# Side-chain edits to a minibinder against a MarR-family regulator

The target was a DNA-binding transcriptional regulator of the MarR family. Its site was a helical surface mixing nonpolar and charged side chains, approached by two helices and a loop of a 67-residue minibinder. All structures were computed, and each edit's effect was inferred from those predictions rather than measured.

Target sequence: MTNGREADGSGTADPADRHGTADREAVRVDRVMDGLRAFGANYTEFTRRFATWLGLHSTDAAALVEILYAEDQGAPLSPARLSERVSLSSGATAILLKRLEQAGHIVRTRESTDRRVVTLRSSPDIRPRAMAFFGPYSERMSEAMAAYPAQEIQRFEQFLGTLRSTMDALLANEYENGGPTPPAP

Starting binder sequence: DDDDDEDEEIYEFFVRFFIEYEGLSESEARELASLMVEFARRNGGRIFSAAAFRYARELVARVRARR

The two are predicted to dock like this:
Amino acid sequence: MTNGREADGSGTADPADRHGTADREAVRVDRVMDGLRAFGANYTEFTRRFATWLGLHSTDAAALVEILYAEDQGAPLSPARLSERVSLSSGATAILLKRLEQAGHIVRTRESTDRRVVTLRSSPDIRPRAMAFFGPYSERMSEAMAAYPAQEIQRFEQFLGTLRSTMDALLANEYENGGPTPPAP
Amino acid sequence: DDDDDEDEEIYEFFVRFFIEYEGLSESEARELASLMVEFARRNGGRIFSAAAFRYARELVARVRARR
Repeated sequence: MTNGREADGSGTADPADRHGTADREAVRVDRVMDGLRAFGANYTEFTRRFATWLGLHSTDAAALVEILYAEDQGAPLSPARLSERVSLSSGATAILLKRLEQAGHIVRTRESTDRRVVTLRSSPDIRPRAMAFFGPYSERMSEAMAAYPAQEIQRFEQFLGTLRSTMDALLANEYENGGPTPPAP
Repeated sequence: DDDDDEDEEIYEFFVRFFIEYEGLSESEARELASLMVEFARRNGGRIFSAAAFRYARELVARVRARR
């Protein structure tokens, strides 16, 4: 039983050229995925060191960073928005926020126009420490990116957004219970 | 008003930062914190950025060069 390719009438096109092109694209994707994995490991270690420096669990430190940067951008997060941002349940988020409050790293602010609206802000004591830790990182990353034209940085920003959305969907659907679906017996 | 309150928060933030993490005197820290408030005004109140950190380091370097 042949694969039906013997007399398909495809003129002079060489199937090896198509396979060679697909192989080069697969290698390129693999190299990008390697880079993402390596950088992700570096960033995880960086955040772990921030957590250790503050005496926090790594997840708590990651959430604190999100709270701090959102506040700095003029759009402080609600607990619900934080839950979405860090991919945790509302219950897990509530527990982590309690720990951050007890450590004195965040405060909750009720909006004067609607007291049911709560936003999260970093405490005055943590903000200089966060700048001291993240400042050199931000500067070095900015210097590295300055080697690239602005339109390439914009494309990379869009690319990262696509990958983030893809990963969010993957975690929510195919890894919902922590691991992939077990193989069939 | 709201602008004055935000400026005061940024000022106190940087006074603390310069003393605790750059080792500046109180008078040096107050001088540089005032410059950082003006920087923040030009940059939409944002202070956690590479530009803000770079400017803060440049100011510290200028102060240390005067010694």

Each round began from the current lead, the best design so far. Edited residues always belong to the binder.

## Round 1

Aspartate was put in place of Arg16 (helix 1) and tyrosine in place of Arg57 (helix 3). Arg16 had hydrogen-bonded to the target's Pro124 backbone and paired with Asp125, while Arg57 had paired with Glu139. For these edits, the model expected binding to fall sharply. No reliable pose emerged, plausibly because both salt bridges were removed and a negative charge approached Asp125.

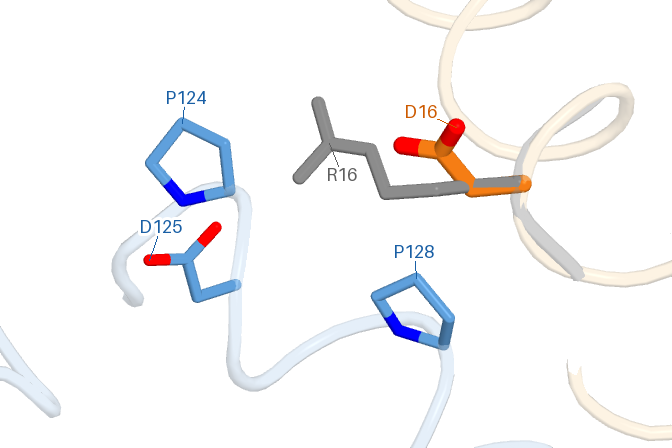
Aspartate 16 laid onto the earlier pose near target Pro124, Asp125 and Pro128, with the old side chain gray, the new orange and target residues blue. The close-ups each come from a single predicted structure, whose polar contacts are dashed; only those that persist from model to model count as bonds in the text.

## Round 2

Tyrosine went in place of Phe17, which lay against the target's Pro128, Met131 and Ala132. Judged against the current lead, the edit conferred essentially no change in predicted binding and was not kept. Tyr17 retained Met131 and Ala132, suggesting room for a hydroxyl, although it left Pro128 and binder Tyr21 left target Trp53.

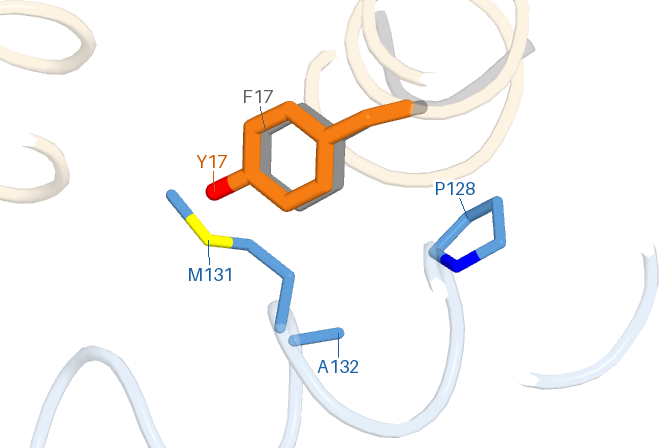
Tyrosine in place of Phe17, beside target Pro128, Met131 and Ala132.

## Round 3

Phenylalanine was tried in place of Tyr21, which packed against the target's Trp53, Pro128, Arg129 and Ala132. The edit compromised predicted affinity and was dropped. Phe21 kept the same partners and binder Arg46 gained target Gln73, so the contacts did not explain the decline.

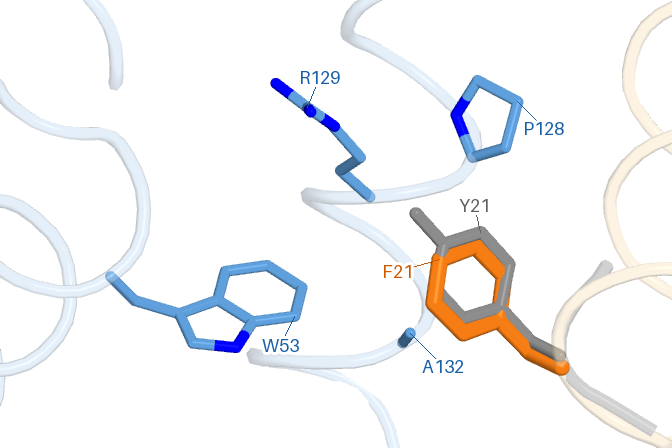
Phenylalanine in place of Tyr21, beside target Trp53, Pro128, Arg129 and Ala132.

## Round 4

Histidine went in place of both Phe14 and Tyr21, and glutamine in place of Phe48. Phe14 had touched the target's Met131, and Tyr21 the patch around Trp53. Phe48, in the loop, had contacted Tyr69, Asp72, Arg127, Ala130 and Met131. Where these edits were made, modelled affinity plunged. The complex could not be placed confidently, probably because more polar groups had replaced three packing rings at once.

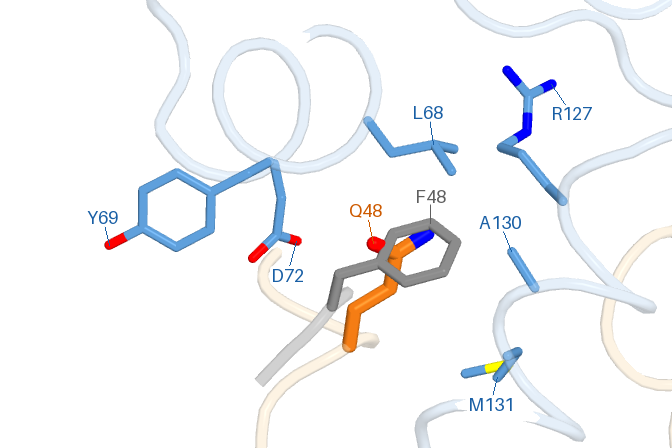
Glutamine in place of Phe48, with target Leu68, Tyr69, Asp72, Arg127, Ala130 and Met131.

## Round 5

This round placed glutamate in place of Arg16, leucine in place of Phe53 and asparagine in place of Arg57. The arginines had paired with the target's Asp125 and Glu139, and Phe53 had covered Met131, Gly135, Pro136 and Glu139. The model expected binding to fall steeply and gave no dependable pose. As in round 1, both salt bridges were removed, so leucine's own effect could not be separated.

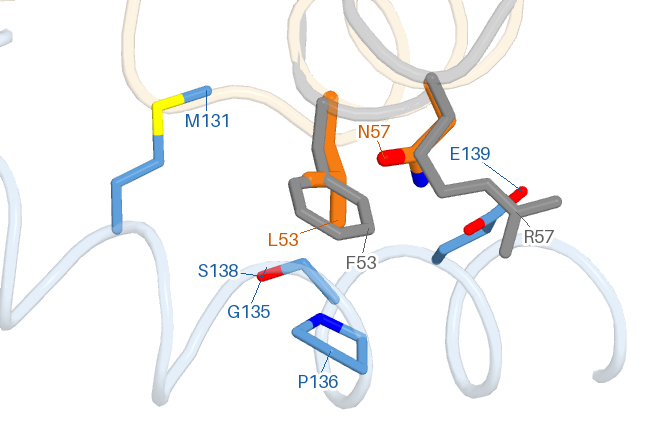
Leucine 53 and asparagine 57 laid onto the earlier pose near target Met131, Gly135, Pro136 and Glu139.

## Round 6

Tryptophan was introduced in place of Phe14, which touched the target's Met131, and glutamate in place of Arg46, which formed a salt bridge with Asp72. Judged against the current lead, the pair greatly diminished predicted binding. No credible pose remained. Crowding by the larger ring or the charge reversal could have contributed, but this round could not distinguish them.

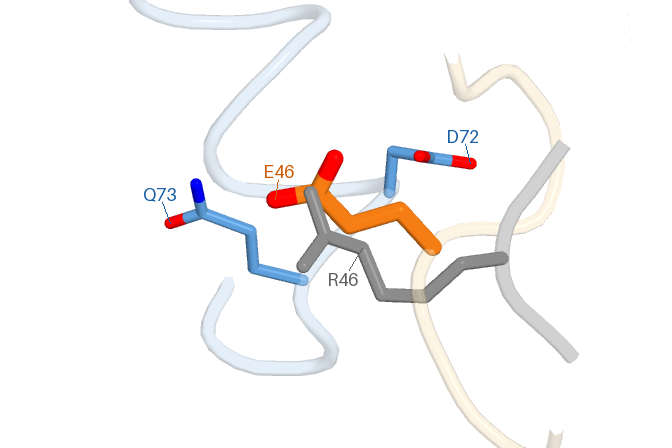
Glutamate in place of Arg46, laid onto the earlier pose near target Asp72 and Gln73.

## Round 7

Lysine alone went in place of Arg46, the partner of the target's Asp72. The edit compromised computed affinity and was discarded. Lys46 only grazed Asp72 and Gln73, suggesting that a positive charge was not enough to reproduce arginine's fit.

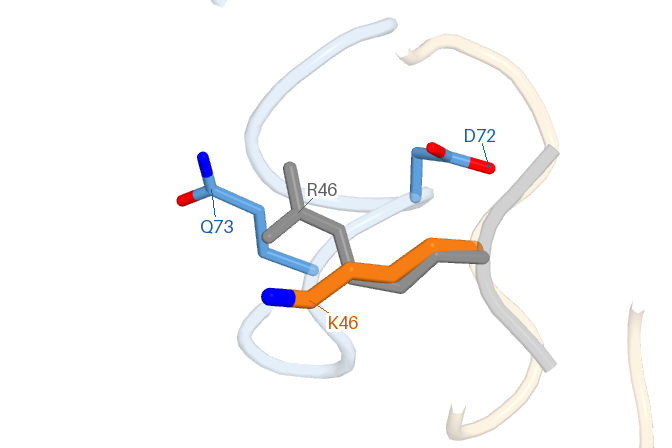
Lysine in place of Arg46, near target Asp72 and Gln73.

## Round 8

Methionine was put in place of Phe13, which packed against the target's Arg127, Pro128 and Met131, and asparagine in place of Gly45, which skimmed Asp72. With these edits, predicted affinity climbed, and the variant became the current lead.

Both new residues kept their predecessors' contacts. Binder Phe53 gained target Ser138 and lost Pro136, while binder Phe48 lost Arg127. Flexible methionine may have settled better against the target, but neither edit was tested alone.

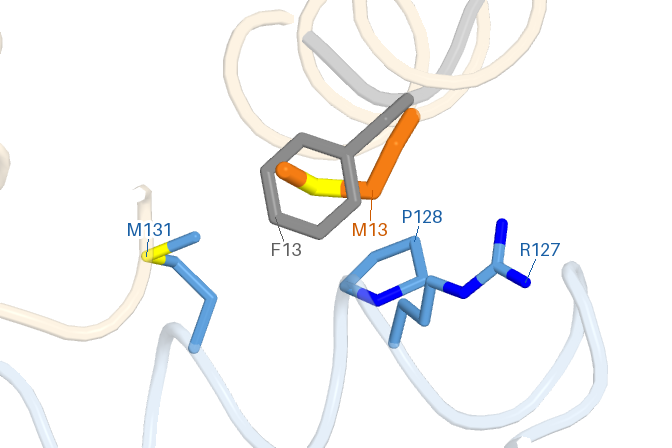
Methionine in place of Phe13, beside target Arg127, Pro128 and Met131.

## Round 9

Leucine went in place of Phe14, tyrosine in place of Ile47 and histidine in place of Phe53. All three had touched the target's Met131. Ile47 also made a backbone hydrogen bond to Asp72, and Phe53 reached Phe134, Gly135, Ser138 and Glu139. The model expected binding to fall heavily, and the pose was unresolved. Reshaping three neighbours of Met131 together may have spoiled the packing around it.

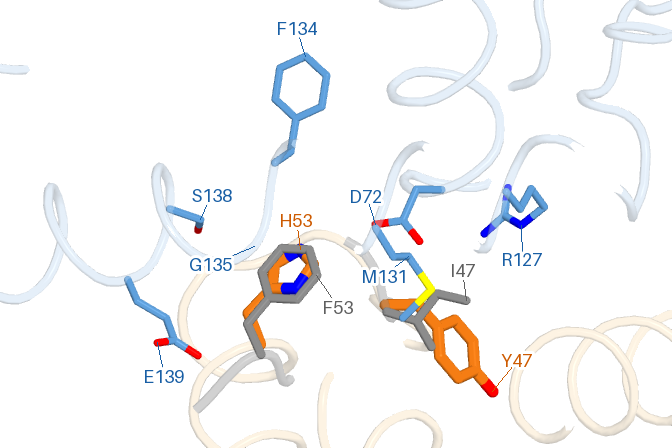
Histidine 53 and tyrosine 47, with target Asp72, Met131, Phe134, Gly135 and Glu139.

## Round 10

Tyrosine was tried in place of Glu9, which made only marginal contact with the target's Arg127. Judged against the current lead, it diminished predicted binding and was not retained. Tyr9 nevertheless hydrogen-bonded to the target's Ser122 backbone and packed against Pro124 and Arg127. Losing a negative charge near Arg127 may have outweighed these additions.

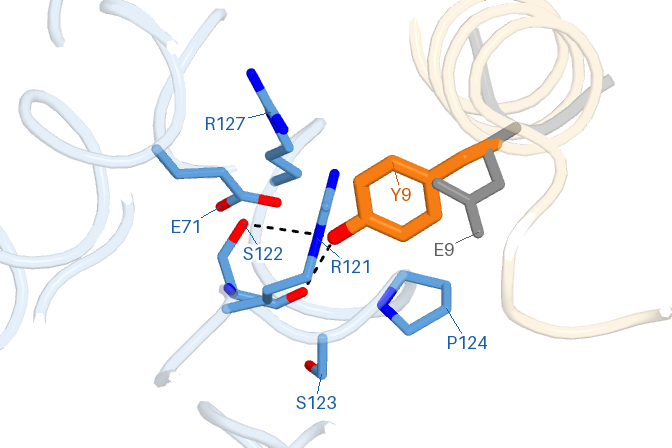
Tyrosine in place of Glu9, near target Ser122, Pro124 and Arg127.

## Round 11

Asparagine went in place of Glu9, at the edge of the target's Arg127, and glutamine in place of Phe17, which rested on Met131 and Ala132. The pair severely compromised modelled affinity, leaving no trustworthy pose. Glutamine probably covered that nonpolar patch poorly, although the lost charge at position 9 could also have mattered.

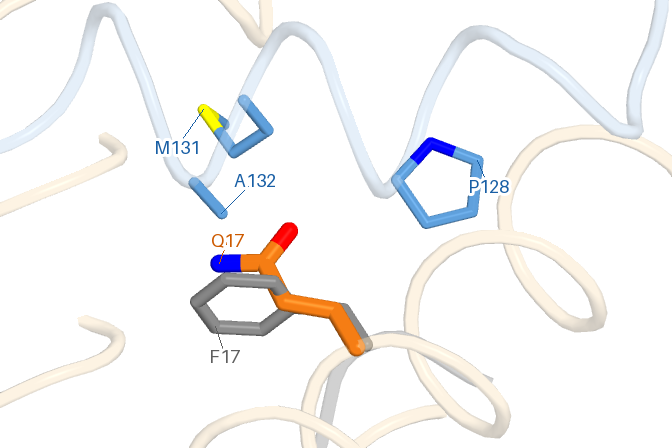
Glutamine in place of Phe17, with target Pro128, Met131 and Ala132.

## Round 12

Serine was put in place of Ala50, which lightly touched the target's Ser138 and Ser142. Predicted affinity was roughly preserved, and the current lead stayed. Ser50 made the same faint contacts, so its hydroxyl apparently found no useful partner.

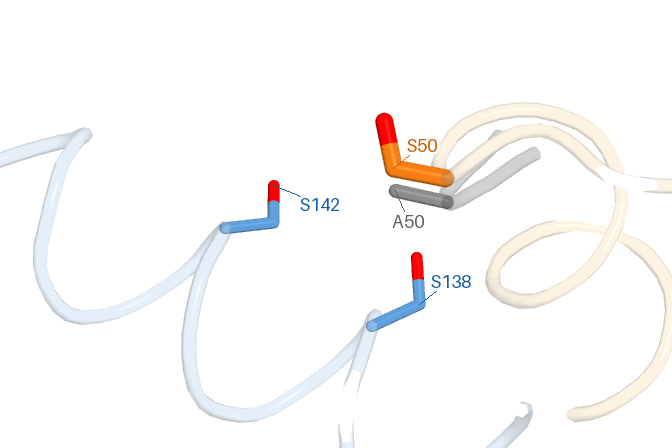
Serine in place of Ala50, near target Ser138 and Ser142.

## Round 13

Phenylalanine again went in place of Tyr21, which still contacted the target's Trp53, Pro128, Arg129 and Ala132, now in a binder carrying Met13 and Asn45. The model expected binding to rise, and the edit was carried forward.

Phe21 kept those partners. Binder Phe53 traded target Ser138 for Pro136, binder Arg54 lost a hydrogen bond to Ser142, and binder Arg57 stopped packing against Glu139. These shifts did not clearly explain the gain, but the contrast with round 3 suggested that the edit's value depended on the surrounding sequence.

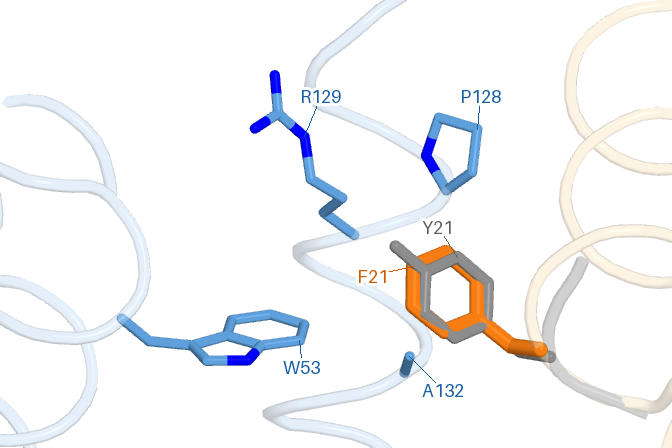
Phenylalanine in place of Tyr21, with target Trp53, Pro128, Arg129 and Ala132.

## Round 14

Phenylalanine was restored in place of Met13 and glycine in place of Asn45, and leucine went in place of Phe14. Met13 had contacted the target's Arg127, Pro128 and Met131, Asn45 had brushed Asp72, and Phe14 had touched Met131. Judged against the current lead, the edits greatly diminished predicted binding.

Phe13 missed Met131, while Leu14 and Gly45 kept the earlier contacts. Binder Phe53 moved from target Pro136 to Phe134 and Ser138, and binder Ala50 exchanged packing on Ser138 for a backbone hydrogen bond. Poorer coverage of Met131 was a possible cause, with no single edit isolated.

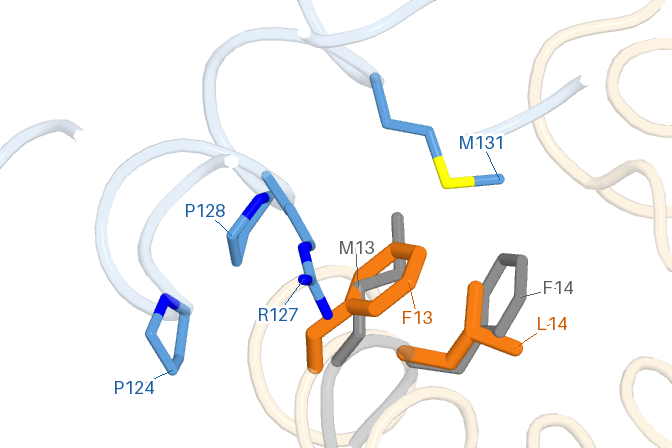
Phenylalanine 13 and leucine 14, beside target Pro124, Arg127, Pro128 and Met131.

## Round 15

Tyrosine went in place of both Phe17 and Phe53, and threonine in place of Ser49. Phe17 had covered the target's Pro128, Met131 and Ala132, and Phe53 its Met131, Gly135, Pro136 and Glu139. Ser49 had no consistent contact. The edits boosted predicted affinity, and all were adopted into the current lead.

The tyrosines preserved the ring contacts, and Thr49 just reached the target's Asp72 and Ser138. Hydroxyls may have suited the interface's polar margins, but no edit could be credited individually, and Tyr17 alone had been neutral in round 2.

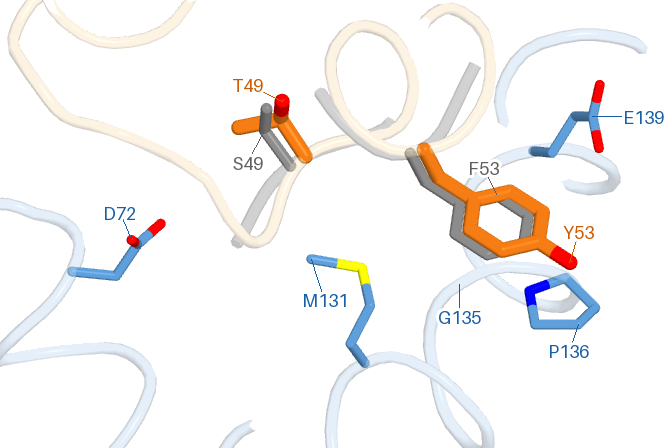
Tyrosine 53 and threonine 49, near target Asp72, Met131, Gly135, Pro136 and Glu139.

## Round 16

Glutamate alone was put in place of Arg46, which packed against the target's Asp72 and formed a salt bridge with it. Computed affinity was about preserved, and the current lead kept arginine. Glu46 still packed against Asp72 despite their like charges. The salt bridge thus appeared dispensable here, and retained packing may have distinguished glutamate from lysine, which was tested in an earlier background.

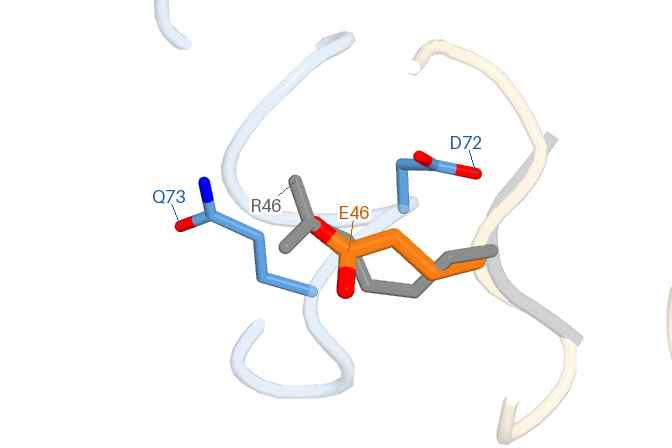
Glutamate in place of Arg46, beside target Asp72 and Gln73.

## Round 17

Alanine went in place of Phe21, glutamate in place of Asn45 and valine in place of Phe48. Phe21 had covered the patch around the target's Trp53, and Asn45 had skimmed Asp72. Phe48 had contacted Leu68, Tyr69, Asp72, Arg127, Ala130 and Met131. The model expected binding to fall sharply, and the variant was dropped.

Ala21 only grazed the target's Ala132, Val48 scarcely reached Asp72 and Met131, and Glu45 made no lasting contact. The small side chains probably left two packing sites underfilled.

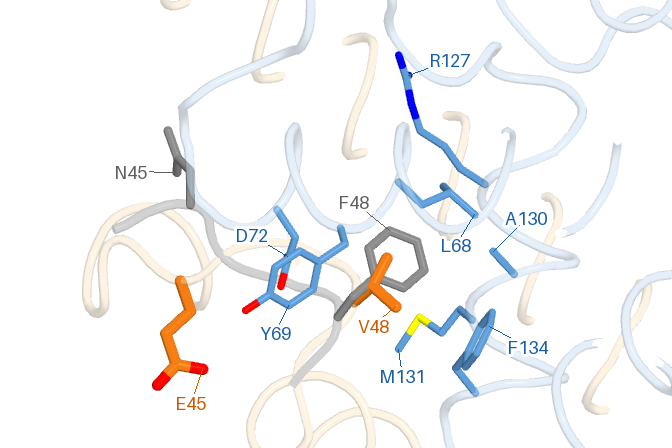
Valine 48 and glutamate 45, with target Leu68, Tyr69, Asp72, Ala130 and Met131.

## The final design and what the predictions favor

The best design overall came from round 15 and carried Met13, Tyr17, Phe21, Asn45, Thr49 and Tyr53. Its interface was confidently modelled, and its predicted binding far exceeded that of the starting design.

Final binder sequence: DDDDDEDEEIYEMFVRYFIEFEGLSESEARELASLMVEFARRNGNRIFTAAAYRYARELVARVRARR

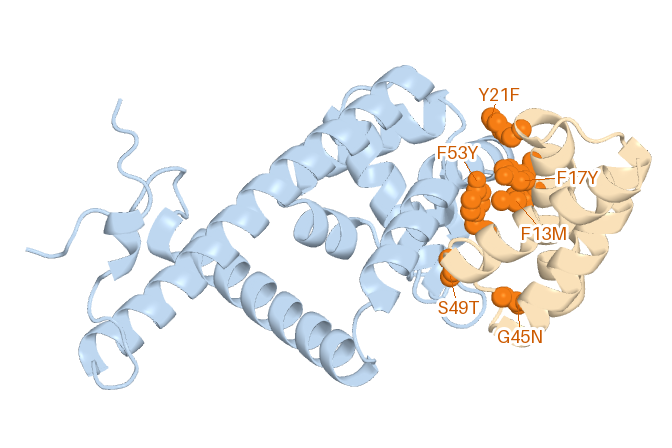
The final complex, with the target pale blue, the binder pale orange and side chains differing from the start as orange spheres.

The predictions favored surrounding the target's Met131 with large, mostly nonpolar side chains: methionine at binder position 13, phenylalanine at 14 and 48, and aromatic rings at 17 and 53. Another ring at 21 covered the target's Trp53 and Pro128, with the choice of phenylalanine or tyrosine depending on context.

Around this core, the favored design paired binder Glu9 with target Arg127 and binder Arg16 with Asp125, and held Asp72 through the backbone of binder residues 47 and 48. Position 46 accepted arginine or glutamate, and position 50 alanine or serine.

The predictions argued against lysine at 46, tyrosine at 9, and removing Arg16 and Arg57 together. They also disfavored shrinking the core rings or exchanging them for histidine or glutamine, although that evidence came only from combined edits.